# Editing a minibinder against a tetratricopeptide repeat protein

The target was a tetratricopeptide repeat-containing protein from the Terrabacteria group, or possibly one domain of it.

Target sequence: MACRTAWIHDALGLESEAVPYYERALANPGLSAQDRRGSLLGLGSTYRVLGRYGQGVETLRRGVEEFPDDGAMRTFLAMALFNTGEHDEAMRLLLELTAATSQDPYVQQYRRAIEHYAKDLHETV

Starting minibinder: GRRITLDELERIAADPRRFARFALEHFDAFERFMRERARRTGIPPFPHGAPLTEADLELFLEILNQ

Every structure and outcome here reflects a computed prediction of the interface, and none was measured in a laboratory.

## Mutant 1: R17→L

R17→L was predicted to leave binding about the same. In the binder's second helix, R17 had formed a salt bridge with target E17, whereas leucine only brushed target H9, L14 and E17. Binder H48 also stopped resting against target S45. The salt bridge apparently contributed little, and the starting design remained the template, the best design so far on which each edit was made.

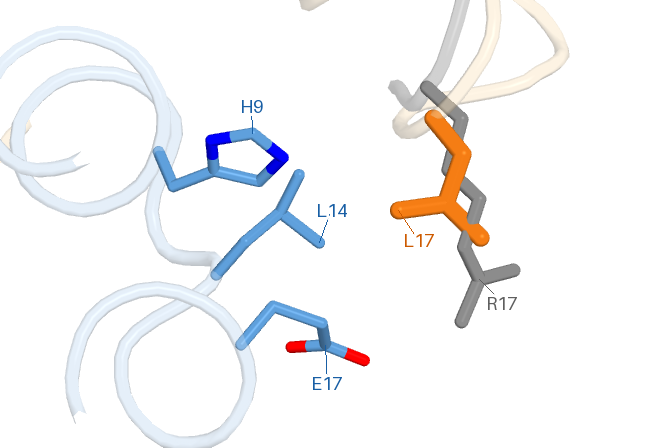
Binder edit R17→L beside target H9, L14 and E17, with the old side chain in gray, the new one in orange and target residues in blue. Throughout, dashed lines are the polar contacts of just the one model drawn; the text follows the consensus of the predictions, so the two can differ.

## Mutant 2: M34→I

M34→I was predicted to improve binding. Methionine in the binder's third helix had lain against target W7, and isoleucine reached both W7 and A11. Elsewhere, binder L24 met target R4, binder R37 hydrogen-bonded to the backbone of target A11, and the backbones of binder G49 and target D10 formed a hydrogen bond.

Binder R17 lost its salt bridge, and packing disappeared between binder P16 and target L14 and between binder H48 and target S45. The compact, branched side chain may have let the binder settle more favorably around target A11. This mutant became the template.

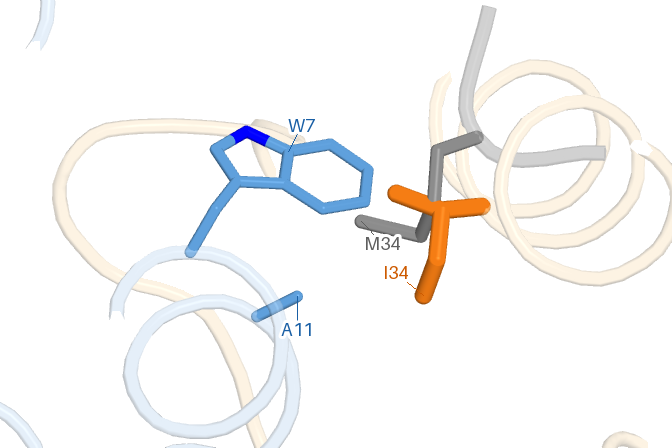
Binder edit M34→I with target W7 and A11.

## Mutant 3: P51→Y

The loop edit P51→Y was predicted to impair binding. Proline had grazed target L12, while tyrosine found no lasting partner. Binder P16 and H48 gained contacts with target L14 and V49, respectively, but binder R37 lost its hydrogen bond, and binder F46 and P47 left target L41 and S45. Proline restricts the backbone, so its value probably lay in shaping the loop. The template kept P51.

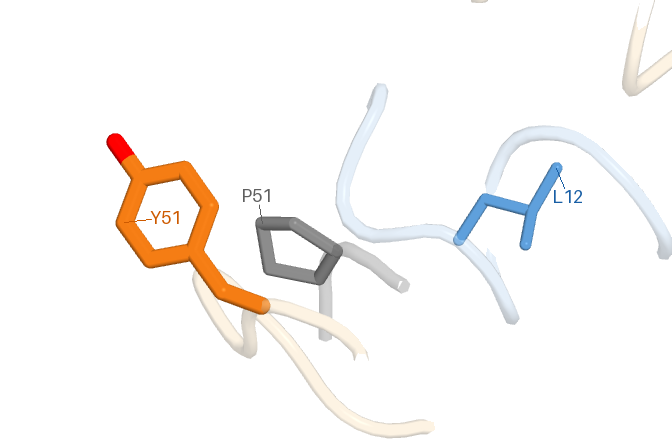
Binder edit P51→Y near target L12.

## Mutant 4: A38→Q

Predicted binding was essentially unchanged by A38→Q. Neither side chain engaged the target consistently from this position in the binder's third helix. Binder P45 gained packing against target W7 and a backbone hydrogen bond with target A11, but these brought no clear benefit, and the edit was not kept.

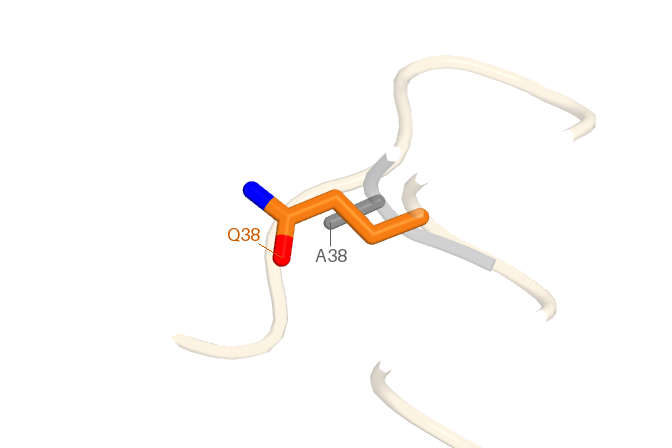
Binder edit A38→Q, with no target residue near enough to be drawn.

## Mutant 5: R17→E

Reversing a charge with R17→E was predicted to improve binding. In this template, binder R17 no longer held any stable contact with the target, and glutamate only skimmed target H9 and E17. These contacts did not explain the gain, particularly as the edit put a negative charge near another glutamate. It joined M34→I in the template.

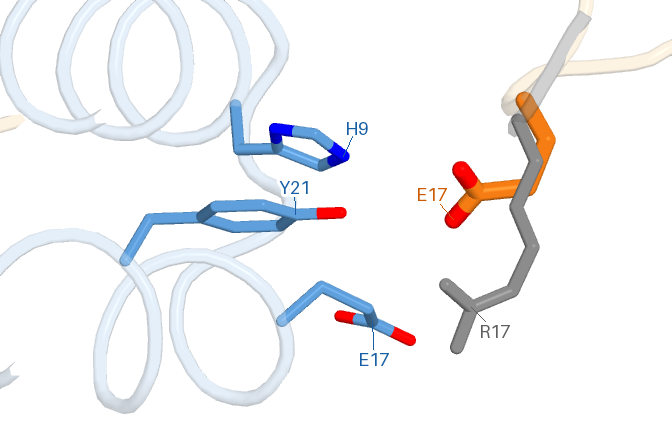
Binder edit R17→E with target H9, E17 and Y21.

## Mutant 6: L24→V

L24→V was predicted to impair binding. From the binder's second helix, leucine had rested against target R4 and I8. Valine kept I8 but met T5 in place of R4. Both side chains are hydrophobic, so the loss suggested that leucine's longer reach mattered, although valine is also less suited to a helix. The template retained leucine.

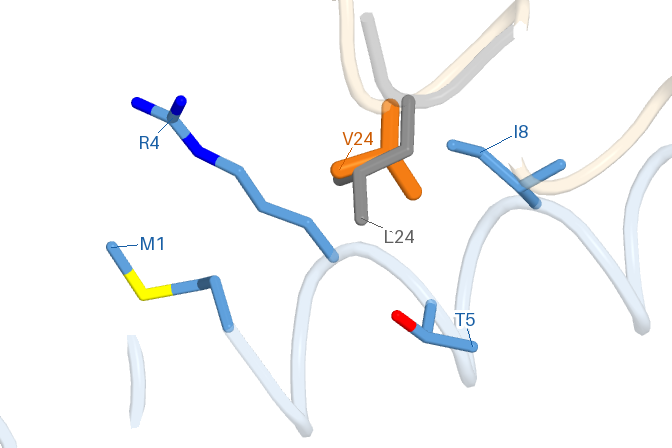
Binder edit L24→V among target M1, R4, T5 and I8.

## Mutant 7: H48→S

Shortening a loop side chain with H48→S was predicted to impair binding. Histidine had leaned on target E15 and hydrogen-bonded to it, while serine made only glancing contact with target E15 and V49. Binder R37 and A50 lost their hydrogen bonds to the backbone of target A11, as did binder G49 to that of D10. Serine was perhaps too short to anchor the loop, and the edit was dropped.

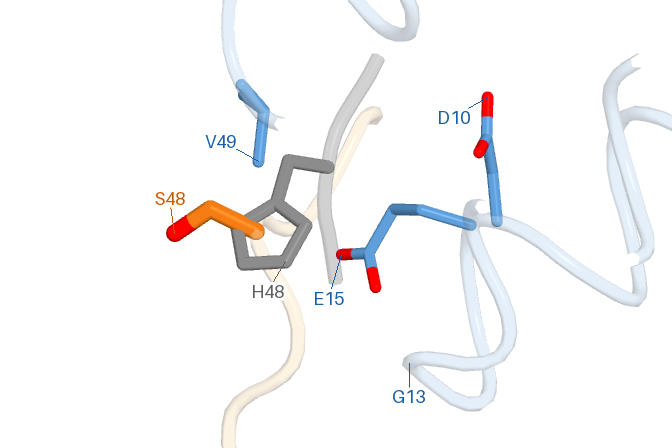
Binder edit H48→S with target D10, G13, E15 and V49.

## Mutant 8: P45→I

With P45→I, predicted binding stayed roughly level. The loop proline's backbone had hydrogen-bonded to target W7, and isoleucine lay against that residue instead. Binder F46 traded target L41 and G42 for D10 and A11, while binder R37 lost its hydrogen bond. Gains and losses may have cancelled, and the template was left as it was.

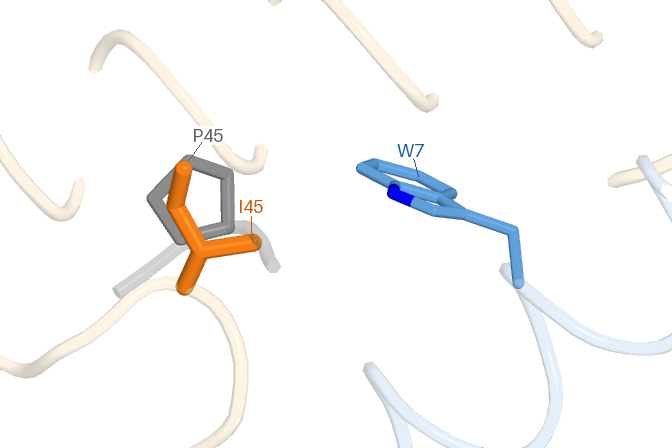
Binder edit P45→I beside target W7.

## Mutant 9: P47→E

P47→E was predicted to impair binding. This loop proline had sat against target S45 and F76, and glutamate made no persistent contact in their place. Binder F46 also came away from target L41 and G42, and binder R37 lost its bond to target A11. A flexible, charged side chain was probably a poor substitute for a compact ring beside an aromatic surface. Proline stayed in the template.

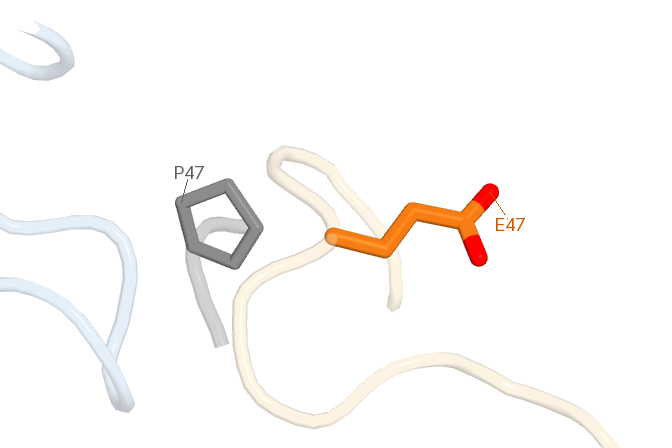
Binder edit P47→E, with the old binder overlaid on the new pose and no target residue near enough to be drawn.

## Mutant 10: F27→S

F27→S was predicted to impair binding severely. Phenylalanine in the binder's third helix had covered target R4, W7 and I8, which lie along one face of a helix. With serine, the binder could not be placed reliably on the target, so there were no new contacts to interpret. Removing the large nonpolar ring likely took away a central support. The edit was discarded.

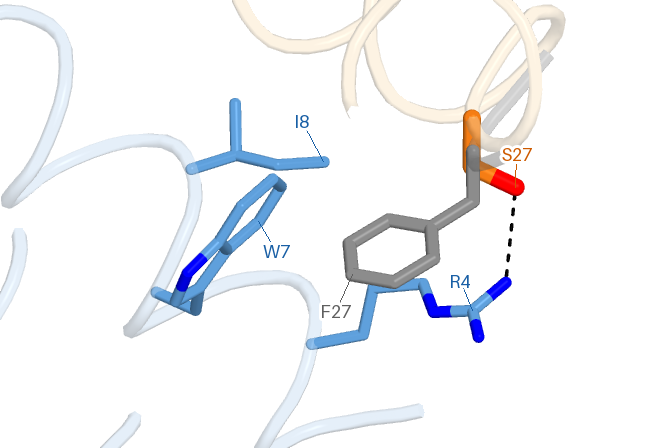
Binder edit F27→S with target R4, W7 and I8.

## Mutant 11: H48→N

H48→N was predicted to improve binding greatly. Where histidine had engaged target E15, asparagine hydrogen-bonded to target D10, S45 and T46 and nestled against S45 and V49. Its backbone also formed a hydrogen bond with target D10.

Asparagine's amide can both donate and accept hydrogen bonds, and it reaches farther than serine with less bulk than histidine. That combination plausibly matched this polar patch. The edit was carried into the template alongside R17→E + M34→I.

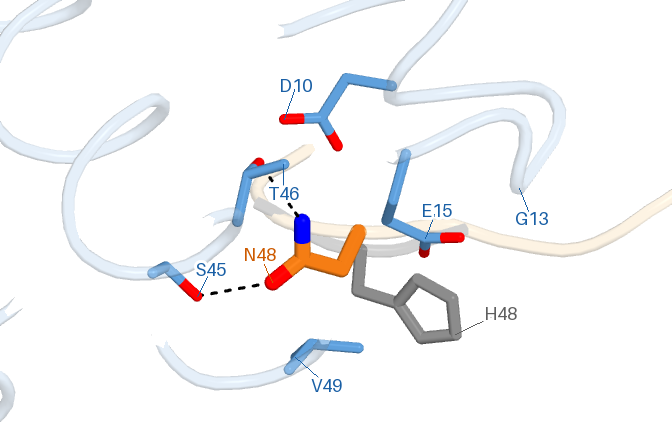
Binder edit H48→N among target D10, G13, E15, S45, T46 and V49.

## Mutant 12: F30→R

Introducing a charge with F30→R was predicted to impair binding sharply. From the binder's third helix, phenylalanine had fitted against target W7, I8, A11 and L12. The arginine mutant yielded no trustworthy arrangement of the complex. This nonpolar patch presumably offered nothing to compensate for burying a charge, and the template kept F30.

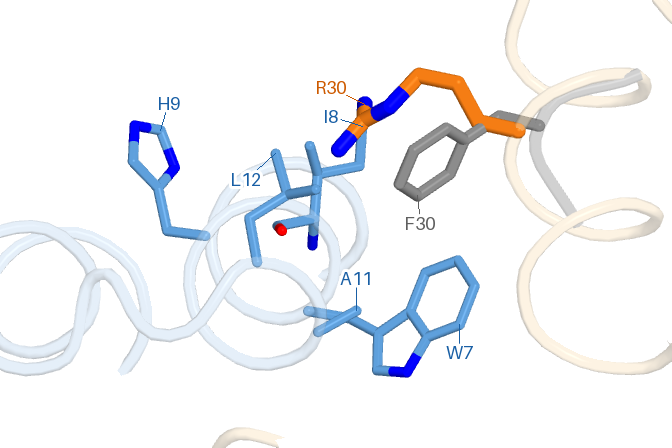
Binder edit F30→R, overlaid on the template's pose, with target W7, I8, H9, A11 and L12.

## Mutant 13: F30→Q

F30→Q was also predicted to impair binding severely. Without the ring against target W7, I8, A11 and L12, the binder's placement was again uncertain. Because glutamine is neutral, charge alone could not account for both results at this position. The patch more likely needed phenylalanine's broad hydrophobic surface. The template was unchanged.

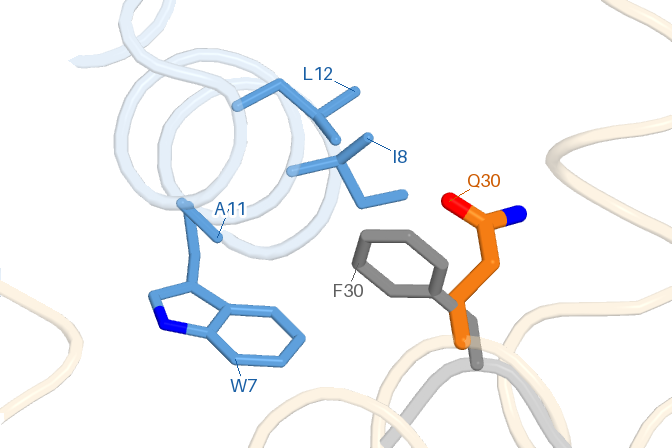
Binder edit F30→Q, overlaid on the template's pose, with target W7, I8, A11 and L12.

## Mutant 14: L24→V

On the template that now carried N48, L24→V was predicted to impair binding greatly. Valine again held target I8 and lost R4. Binder E17 gained a hydrogen bond to target Y21 but stopped lying against H9. In the loop, binder P45 lost its backbone bond to target W7, and binder F46 left target G38. The shorter side chain may have shifted the seating of the whole binder, and the edit was again set aside.

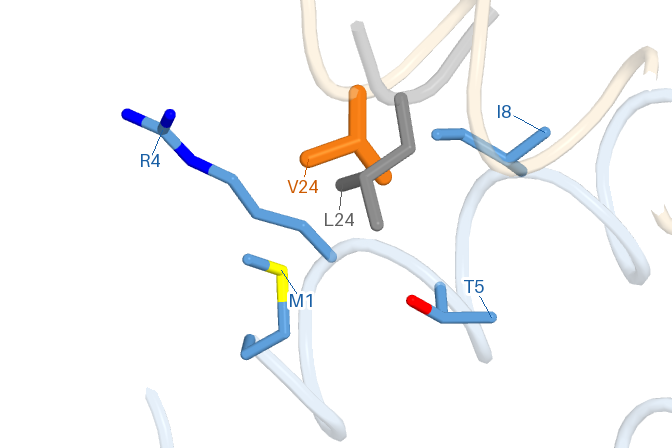
Binder edit L24→V beside target M1, R4, T5 and I8.

## Mutant 15: P51→L

P51→L was predicted to impair binding by a wide margin. Proline had only lightly met target L12 and G13, and leucine kept no regular contact. Binder L24 picked up target M1, but binder E17 lost its packing against target H9, and binder R37 and P45 lost their hydrogen bonds to target A11 and W7. As with tyrosine, the damage pointed to a role for proline in holding the loop's shape. P51 was retained.

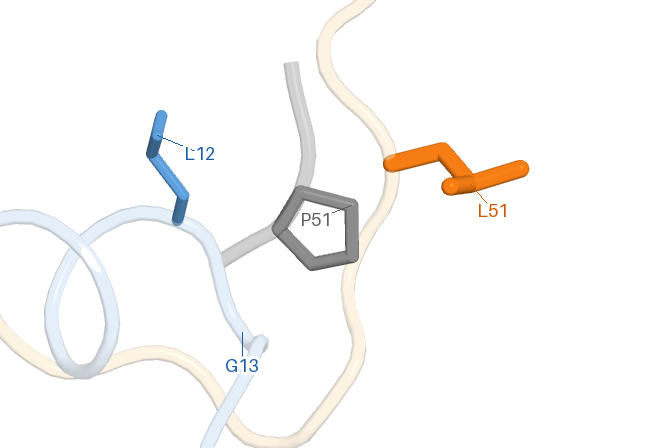
Binder edit P51→L near target L12 and G13.

## Mutant 16: F46→T

The loop edit F46→T was predicted to impair binding heavily. Phenylalanine had spanned from target W7 to G38, L41 and G42 on another helix, where the glycines leave room for a ring. Threonine reached only target W7, D10 and A11. Packing was also lost between binder E17 and target H9 and between binder N48 and target S45, along with binder P45's bond to target W7. Threonine seemed too small to bridge the helices and was not adopted.

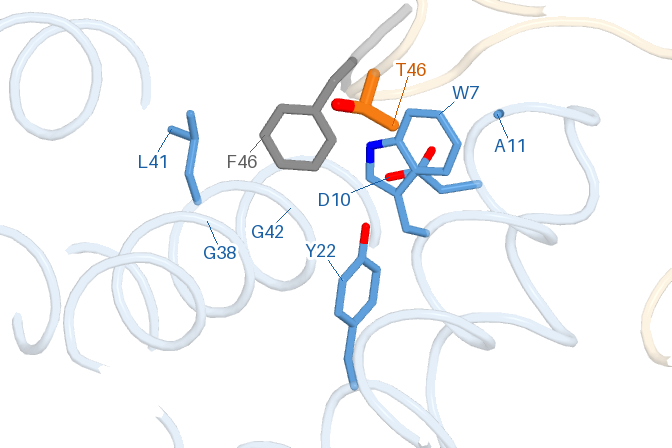
Binder edit F46→T with target W7, D10, A11, Y22, G38, L41 and G42.

## Mutant 17: N48→K

N48→K was predicted to impair binding greatly. Lysine formed a salt bridge with target E15 and stayed against V49, but gave up asparagine's hydrogen bonds to target D10, S45 and T46. Binder P45 lost its bond to target W7, and binder F46 parted from target G38. The charge pair apparently could not replace a closely fitted hydrogen-bond network, so the template kept N48.

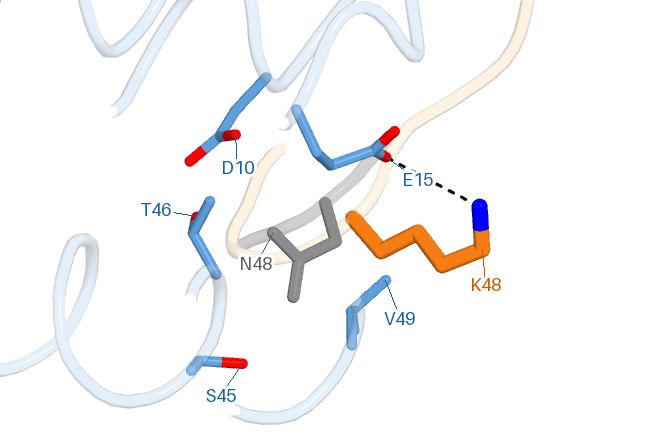
Binder edit N48→K among target D10, E15, S45, T46 and V49.

## The resulting design

The best design overall carried R17→E + M34→I + H48→N. Together these edits were predicted to improve binding greatly over the start, and the interface was modelled with confidence.

Final minibinder: GRRITLDELERIAADPERFARFALEHFDAFERFIRERARRTGIPPFPNGAPLTEADLELFLEILNQ

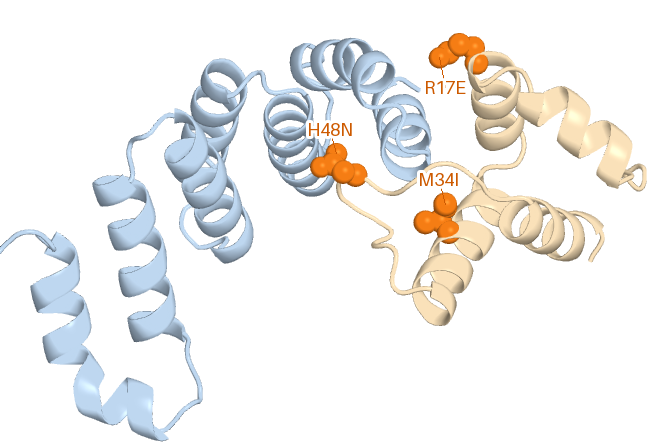
The whole final complex, with the target in pale blue, the binder in pale orange and side chains that differ from the start as orange spheres.

## What this target wants from a binder

The predictions favored hydrophobic cover for the target helix bearing R4, W7, I8, A11 and L12. On the binder, that meant large nonpolar rings at F27 and F30, leucine over valine at position 24, and isoleucine over methionine at 34.

In the binder's loop, they favored F46 to bridge target helices, P47 against target S45 and F76, and P51, probably for its backbone shape. Position 48 did best with asparagine, whose short amide suited target D10, S45 and T46. At binder position 17, glutamate was preferred to arginine and hydrogen-bonded to target H9 in the final model, though the cause of its advantage remained unclear.

The predictions argued against polar replacements for binder F27, F30 and F46, against replacing P47 or P51, and against serine or lysine at 48. Salt bridges alone were a poor guide, and close nonpolar packing with well-placed hydrogen bonds appeared to matter more.